Engineer: The target is a bacterial DUF1858 domain-containing protein: MRERITLDINLKELLEKYPETKEILWDYGLGKLEEEDLLDIVADKLTLKGFFRLMELDEEDQGKLWMEIQNLIRELEDSSWKEKN

The starting nanobody, numbered sequentially along the chain, is: QVQLQESGGGLVQAGGSLRLSCAASGHTKLIYAIGWFRQAPGKEREFVGAIIWLFGKTSYADSVKDRFTISRDNAKNTVYLEMNNLKPEDTAVYYCAAINILSVINGPPLDYPYWGQGTQVTVSS

Computed backbone of the complex, before any changes:
Amino acid sequence: MRERITLDINLKELLEKYPETKEILWDYGLGKLEEEDLLDIVADKLTLKGFFRLMELDEEDQGKLWMEIQNLIRELEDSSWKEKN
Amino acid sequence: QVQLQESGGGLVQAGGSLRLSCAASGHTKLIYAIGWFRQAPGKEREFVGAIIWLFGKTSYADSVKDRFTISRDNAKNTVYLEMNNLKPEDTAVYYCAAINILSVINGPPLDYPYWGQGTQVTVSS
Repeated sequence: MRERITLDINLKELLEKYPETKEILWDYGLGKLEEEDLLDIVADKLTLKGFFRLMELDEEDQGKLWMEIQNLIRELEDSSWKEKN
Repeated sequence: QVQLQESGGGLVQAGGSLRLSCAASGHTKLIYAIGWFRQAPGKEREFVGAIIWLFGKTSYADSVKDRFTISRDNAKNTVYLEMNNLKPEDTAVYYCAAINILSVINGPPLDYPYWGQGTQVTVSS
């Protein structure tokens, strides 16, 4: 079972643990950060909460993005619920 | 360090138009947003509008919505404030200000730490 995440997770760590979240984050602005070569500049300090601020997501979009991420993680946990070793 | 320089202010009759420029220099890659602010004598500085550098997304104060337009020229690191249908109450010193990307990700409150010197706009009736 993968670890549960919070909004304080570092975005680089999130992508390492759940690479599948990249496509979700891409549509919300991650692609633009990579395109402009900004991701490396912010990588050490960029949390999911910081990403919400950077993209100026309103409360509705924040909730939608958060739910999309949680749903994906849940699907991944369902497909790999057996012990991982 | 970001440096900002406004230009284009002046005297204009009510109903007229002006276009202000905000030229950015220095560490411009770190700019997250450029905001326009104005301050009339004896009043507090007020937000006019902003553009998010990364996305080109704009926002405006209700008092200027539909009359003012913000745009940018990426090649020149310059943001414009196009002001139409000017009214005497638009008379103020107009400032552009910048916020860097690192300040945004660190959380609220969000301040604009980099300011230009301002340009006077005077709208006569």

Analyst: Every structure and outcome here comes from computation, with no experimental measurement behind it.

Engineer: What happens when the binder takes L54D and F55Y in CDR2, along with N106K in CDR3?

Analyst: Predicted affinity is much lower, and the mutant cannot be placed reliably on the target. In the parent sequence, binder L54 lies against target K32 and E36, binder F55 meets target K32 and M55, and binder N106 only grazes target K45 and R53. Aspartate may be repelled by E36, and lysine by those basic residues, but the replacements arrive together, so the cause stays open. None is kept.

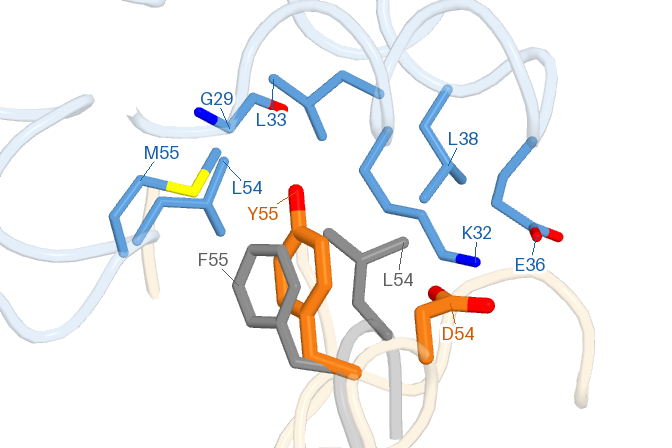
Binder L54D and F55Y, overlaid on the parent's pose near target K32, E36 and M55, with old side chains gray, new ones orange and target residues blue. Only one of the repeated predictions is pictured each time, with dashes for its possible hydrogen bonds; only those that persist from model to model count as bonds in the text.

Engineer: How about N106S, G107H and P108V, side by side in CDR3?

Analyst: This mutant has lower predicted affinity. All three original residues brush target R53. Binder H107 now hydrogen bonds to it, while S106 and V108 make no lasting contact. Elsewhere, binder K29 and L30 leave target I41, and binder V104 leaves target R53. Glycine and proline strongly influence loop shape, so replacing them may shift the fit at a cost the new bond cannot repay. The parent sequence stays.

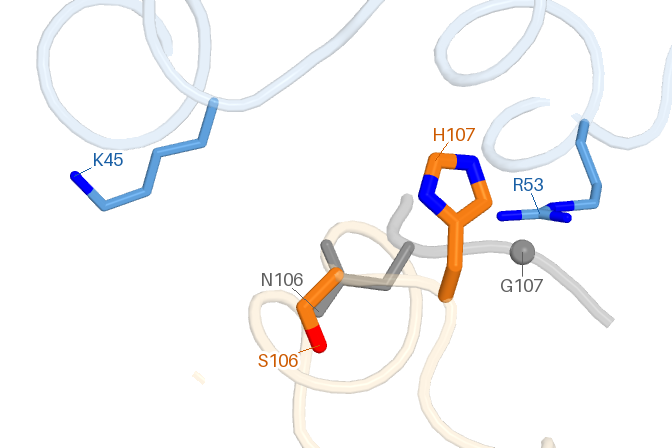
Binder N106S and G107H, shown with target K45 and R53.

Engineer: And V104A alone, in the same loop?

Analyst: Predicted affinity is essentially unchanged. The valine rests against target R53 and L54, whereas the shorter alanine hardly reaches target L54. Binder K29 and L30 lose target I41, and binder I105 loses target V42, while binder F55 picks up target G29. Since the outcome holds despite those losses, the valine's bulk seems dispensable. Alanine offers no advantage, though, and is not carried forward.

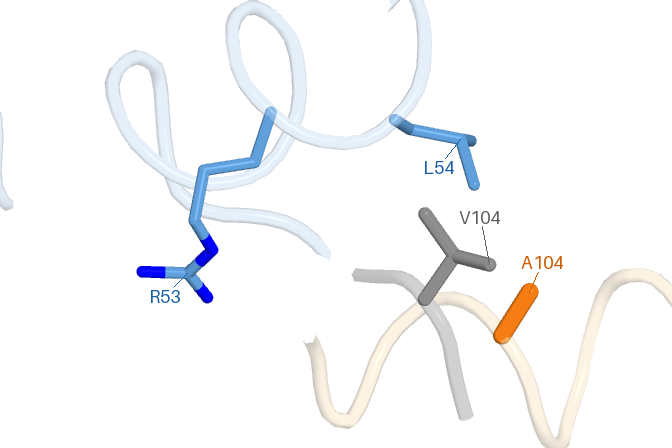
Binder V104A beside target R53 and L54.

Engineer: What does K29R do in CDR1?

Analyst: It leaves predicted affinity about where it was. The lysine lies along target D37, L38 and I41, and its hydrocarbon stem suits the latter, nonpolar pair. Arginine keeps the positive charge but trades that packing for a hydrogen bond to the backbone of target D37. The exchange appears roughly even, and lysine remains.

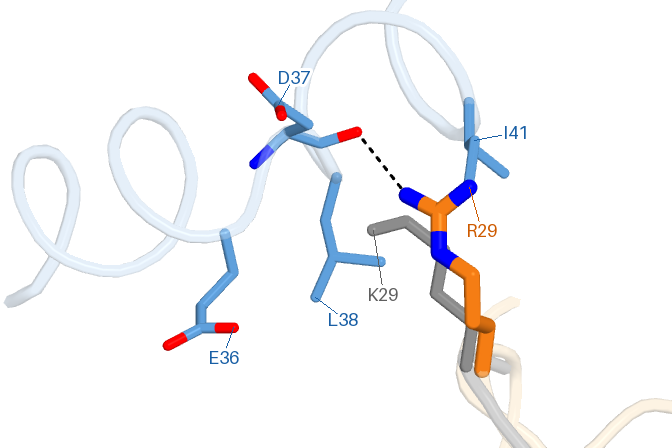
Binder K29R with target E36, D37, L38 and I41.

Engineer: Staying in CDR1, what about Y32P?

Analyst: Predicted affinity is far lower, with no trustworthy model of the complex. Binder Y32 both presses against target L54 and hydrogen bonds to its backbone. Tyrosine suits such a spot, offering a broad ring tipped with a hydroxyl. Proline has neither that reach nor a hydrogen bond donor, and it constrains the loop. The replacement stands alone, so this position evidently matters, though lost contacts and altered loop shape could both contribute. Tyrosine stays.

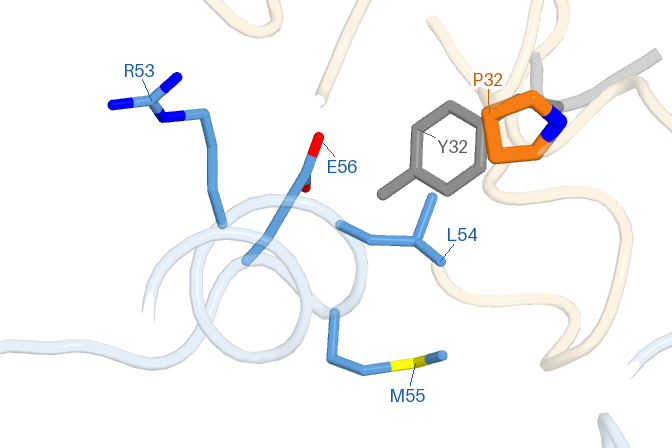
Binder Y32P near target R53, L54, M55 and E56.

Engineer: What comes of N106Q in CDR3?

Analyst: Predicted affinity is higher. The asparagine skims target K45 and R53, and the glutamine, a neutral amide that is one methylene longer, skims only R53. Those contacts do not explain the gain. Still, the replacement is isolated and earns the credit, so Q106 joins the parent sequence.

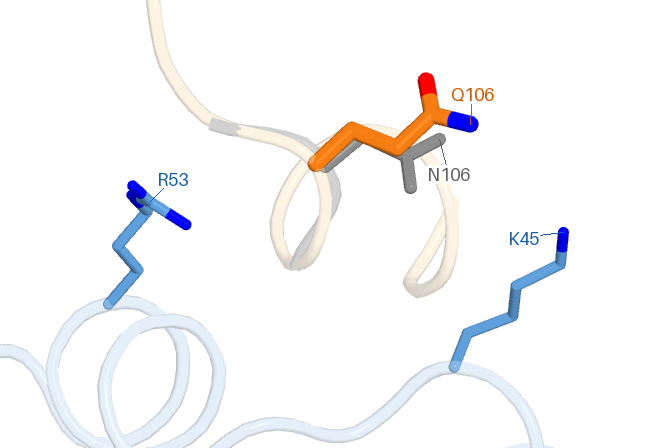
Binder N106Q next to target K45 and R53.

Engineer: On that background, how does a mutant with K29W, I105F and P108T fare?

Analyst: Its predicted affinity is sharply lower, and no convincing binding arrangement emerges. In the parent sequence, binder K29 touches target L38 and I41, and binder P108 is at the fringe of target R53. Binder I105 nestles among target V42, K45, L46 and L54, with its backbone hydrogen bonded to target R53. A rigid phenyl ring may fit poorly there, but the bulky tryptophan or the loss of proline could also be responsible. All three are dropped.

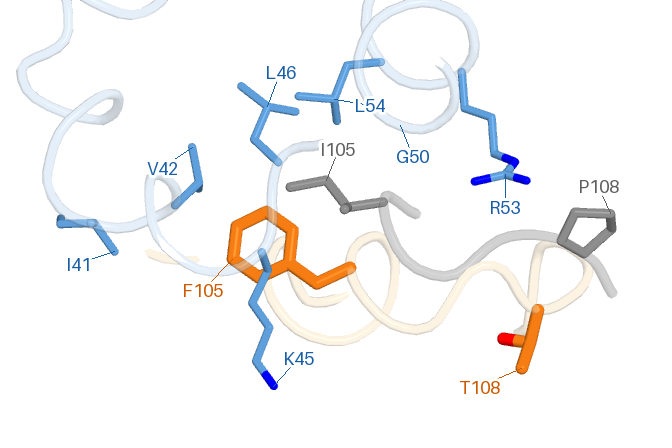
Binder I105F and P108T, overlaid on the parent's pose with target V42, K45, L46, R53 and L54.

Engineer: What if the only replacement is I105Q?

Analyst: Predicted affinity is again much lower. Glutamine hydrogen bonds to the backbone of target K45 and T47, touches target L46 and G50, and keeps the backbone bond to target R53. However, it gives up isoleucine's packing against target V42, K45 and L54. Binder Y32 gains a hydrogen bond to target E56 and binder L102 reaches target K45, while binder I52 loses target E56 and binder I101 loses target V42.

The likely lesson is that this largely hydrophobic site needs a well-fitting nonpolar side chain. Polar groups must shed water to make their bonds, so extra hydrogen bonds need not make up for lost packing. Isoleucine is retained.

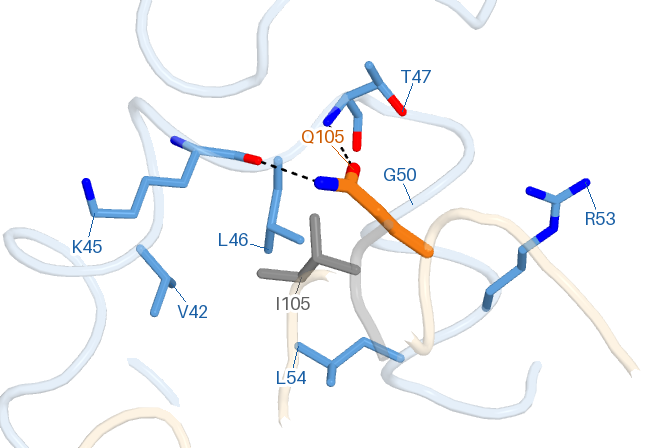
Binder I105Q among target V42, K45, L46, T47, G50, R53 and L54.

Engineer: How do I52N and L54V in CDR2 work with G107R in CDR3?

Analyst: Together they give far lower predicted affinity. Binder I52 rests against target E56, which asparagine scarcely meets. At binder position 54, the shorter valine keeps target K32 but loses target E36. Binder R107, like the glycine, only brushes target R53, and brings a like charge near it.

Other contacts rearrange. Binder Y32 hydrogen bonds to target E56, and binder F55 meets target G29. Binder V104 swaps its packing against target R53 for a backbone hydrogen bond, and binder L102 leaves target V42. Thinner nonpolar contact is a plausible cause, but no single replacement can be blamed. The parent sequence stands.

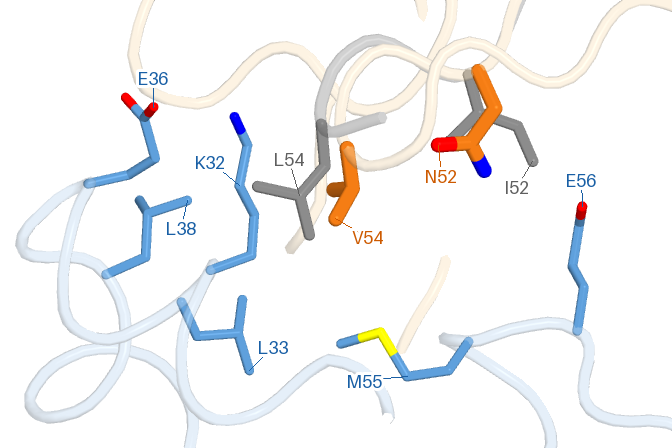
Binder L54V and I52N, with target K32, E36 and E56.

Engineer: What about a replacement in each loop, with Y32W, F55Y and I105T?

Analyst: Predicted affinity is lower by a wide margin, and the mutant's placement is uncertain. Tryptophan lacks the hydroxyl that binder Y32 can offer the backbone of target L54. Tyrosine adds a polar group where binder F55 meets target K32 and M55. Threonine is branched like binder I105, but smaller and more polar for the site by target V42 and L46. The result agrees with the single replacements at binder positions 32 and 105, without separating the effects. Nothing carries over.

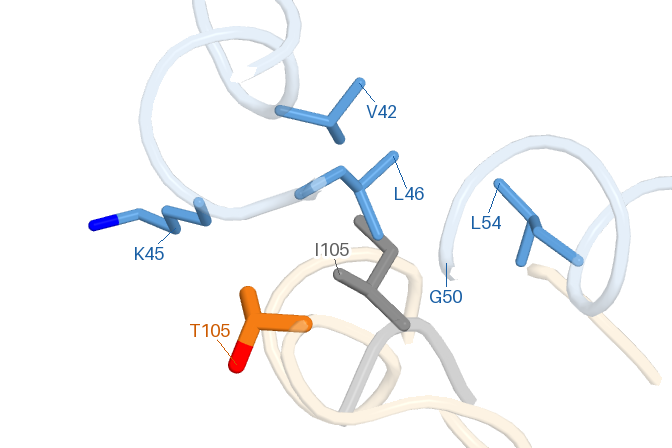
Binder I105T with target V42, K45, L46, G50 and L54.

Engineer: And Y32R, F55L and I101H?

Analyst: Here too predicted affinity is much lower, and no dependable complex is modelled. Arginine removes the binder's aromatic ring from target L54. Histidine puts a polar ring where binder I101 contacts the hydrophobic target V42 and L54. Either could be costly. Leucine keeps binder position 55 nonpolar beside target K32 and M55, and its own effect cannot be read from this mutant. The set is discarded.

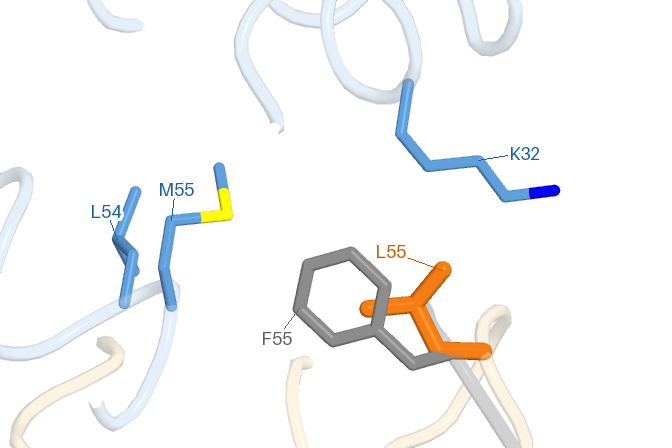
Binder F55L, overlaid on the parent's pose near target K32, L54 and M55.

Engineer: What is the outcome for L54K, L102Q and G107F?

Analyst: Far lower predicted affinity, again without a credible docked structure. Binder L54 sits against target K32 and E36, so lysine would face a like charge as well as an opposite one. Glutamine makes binder position 102 polar where leucine touches target V42. Phenylalanine adds bulk where binder G107 passes close to target R53. These are only possible explanations, and the parent sequence is unchanged.

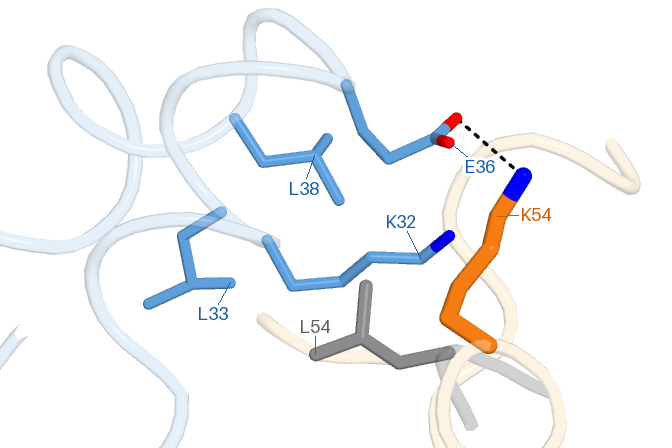
Binder L54K near target K32, L33, E36 and L38.

Engineer: Suppose F55L comes with G56N in CDR2 and D111N in CDR3?

Analyst: That combination has higher predicted affinity. Where the phenylalanine met target K32 and M55, binder L55 lies against target M55 and E56. Its neighbor, binder L54, gains target M55 and releases target E36. Binder positions 56 and 111 have no persistent target contact before or after.

The leucines may settle well around the nonpolar methionine, though the other replacements could act indirectly and share the credit. F55L is clearly tolerated here, which points to Y32R or I101H as the trouble in the earlier mutant. All three replacements enter the parent sequence.

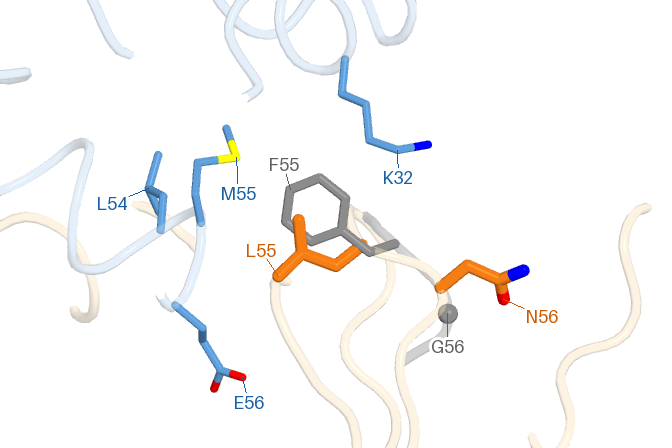
Binder F55L and G56N, with target K32, L54, M55 and E56.

Engineer: What follows from W53F in CDR2, plus N100T and L110G in CDR3?

Analyst: Predicted affinity is higher than for the updated parent sequence. None of these positions holds a steady contact with the target in either form. Nearby, binder I101 gains target L38, while binder L54 loses target M55. A subtle change in how the loops sit is possible, but the contacts give no clear explanation. The three are carried forward as a group.

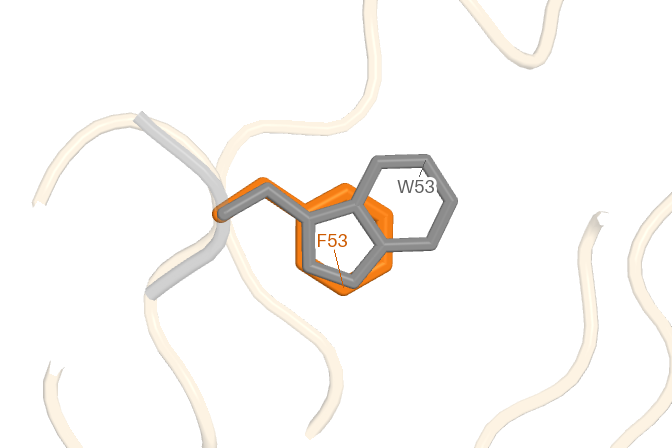
Binder W53F, with no target residue near enough to be drawn.

Engineer: How does the binder respond to I52L, L54Y and I105P?

Analyst: With much lower predicted affinity, and its position on the target is left unresolved. Leucine changes the branching of binder I52 against target E56. Tyrosine is considerably larger than binder L54, which now rests on target K32 and L33. Proline removes the backbone NH at binder position 105, which may break the bond to target R53, and it cannot fill the hydrophobic site as isoleucine does. That makes it a strong suspect, though it is not isolated. None is adopted.

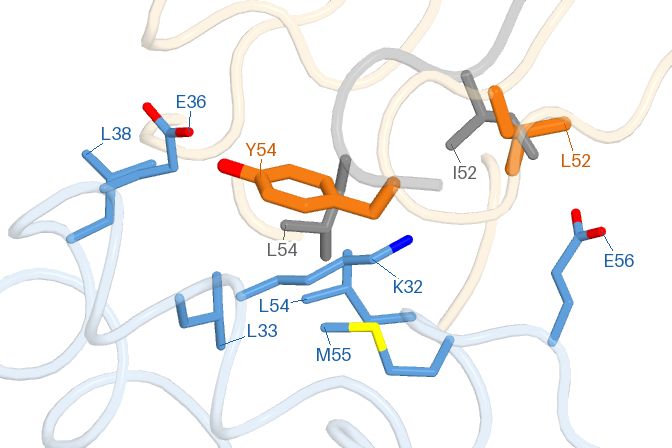
Binder L54Y and I52L, with target K32, L33 and E56.

Engineer: And A33S in CDR1?

Analyst: There is no appreciable change in predicted affinity. Neither alanine nor serine engages the target consistently. Binder L54 regains target M55, and binder framework residue K76 forms a salt bridge with target E36. An exposed salt bridge often adds little because water competes for the charges, which may apply here. Alanine stays.

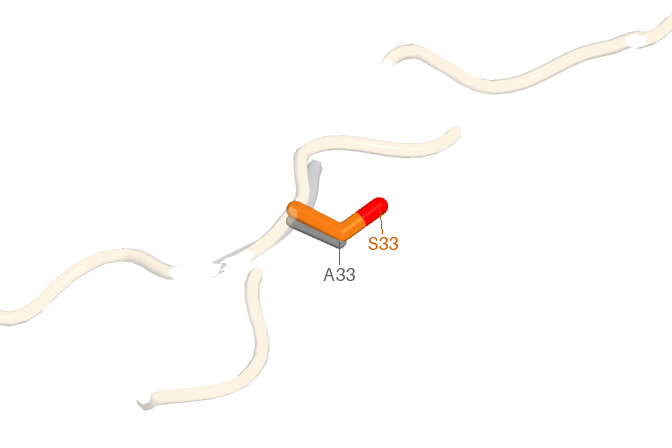
Binder A33S, with no target residue within drawing range.

Engineer: Which design is best overall?

Analyst: The one carrying W53F, F55L, G56N, N100T, N106Q, L110G and D111N. Its predicted affinity is far higher than the starting nanobody's, and its interface is modelled with confidence. Its sequence is: QVQLQESGGGLVQAGGSLRLSCAASGHTKLIYAIGWFRQAPGKEREFVGAIIFLLNKTSYADSVKDRFTISRDNAKNTVYLEMNNLKPEDTAVYYCAAITILSVIQGPPGNYPYWGQGTQVTVSS

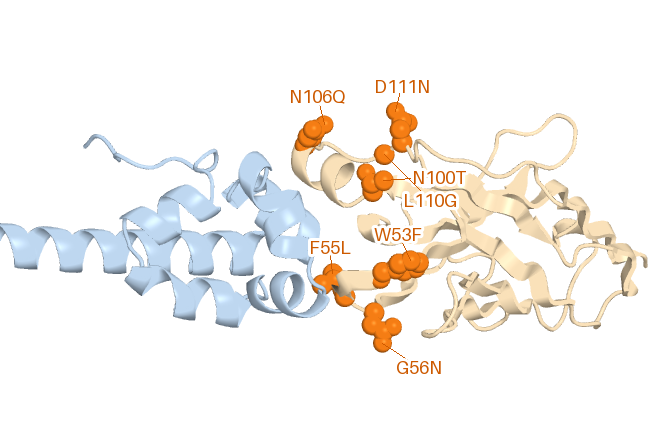
The whole final complex, with the target pale blue, the binder pale orange and side chains that differ from the start as orange spheres.

Engineer: So what does this target want from a binder?

Analyst: The predictions favor nonpolar side chains over the hydrophobic patch formed by target L38, V42, L46 and L54. Binder I105 is central, with aliphatic packing and a backbone hydrogen bond to target R53. Binder I101 and L102 extend that coverage, while V104 tolerates trimming to alanine. Binder Y32 supplies a ring against target L54 and hydrogen bonds to the backbone of target R53 and L54. These roles for I105 and Y32 have the firmest support, from single replacements.

Around that core, the models favor aliphatic binder I52, L54 and L55 along target K32, L33, M55 and E56, with binder K57 forming a salt bridge to target E56. Binder L30 covers target I41, and either lysine or arginine serves at binder position 29, near target D37. Glutamine is preferred to asparagine at binder position 106, and positions with little direct contact are worth exploring, since the predicted gains all involve them.

The predictions argue against proline at binder position 32 and against trading the packing of I105 for polar bonds. Less certainly, since the evidence comes from combined replacements, they disfavor polar residues at binder positions 101 and 102, charge or a change of size at 54, and replacing binder G107 or P108.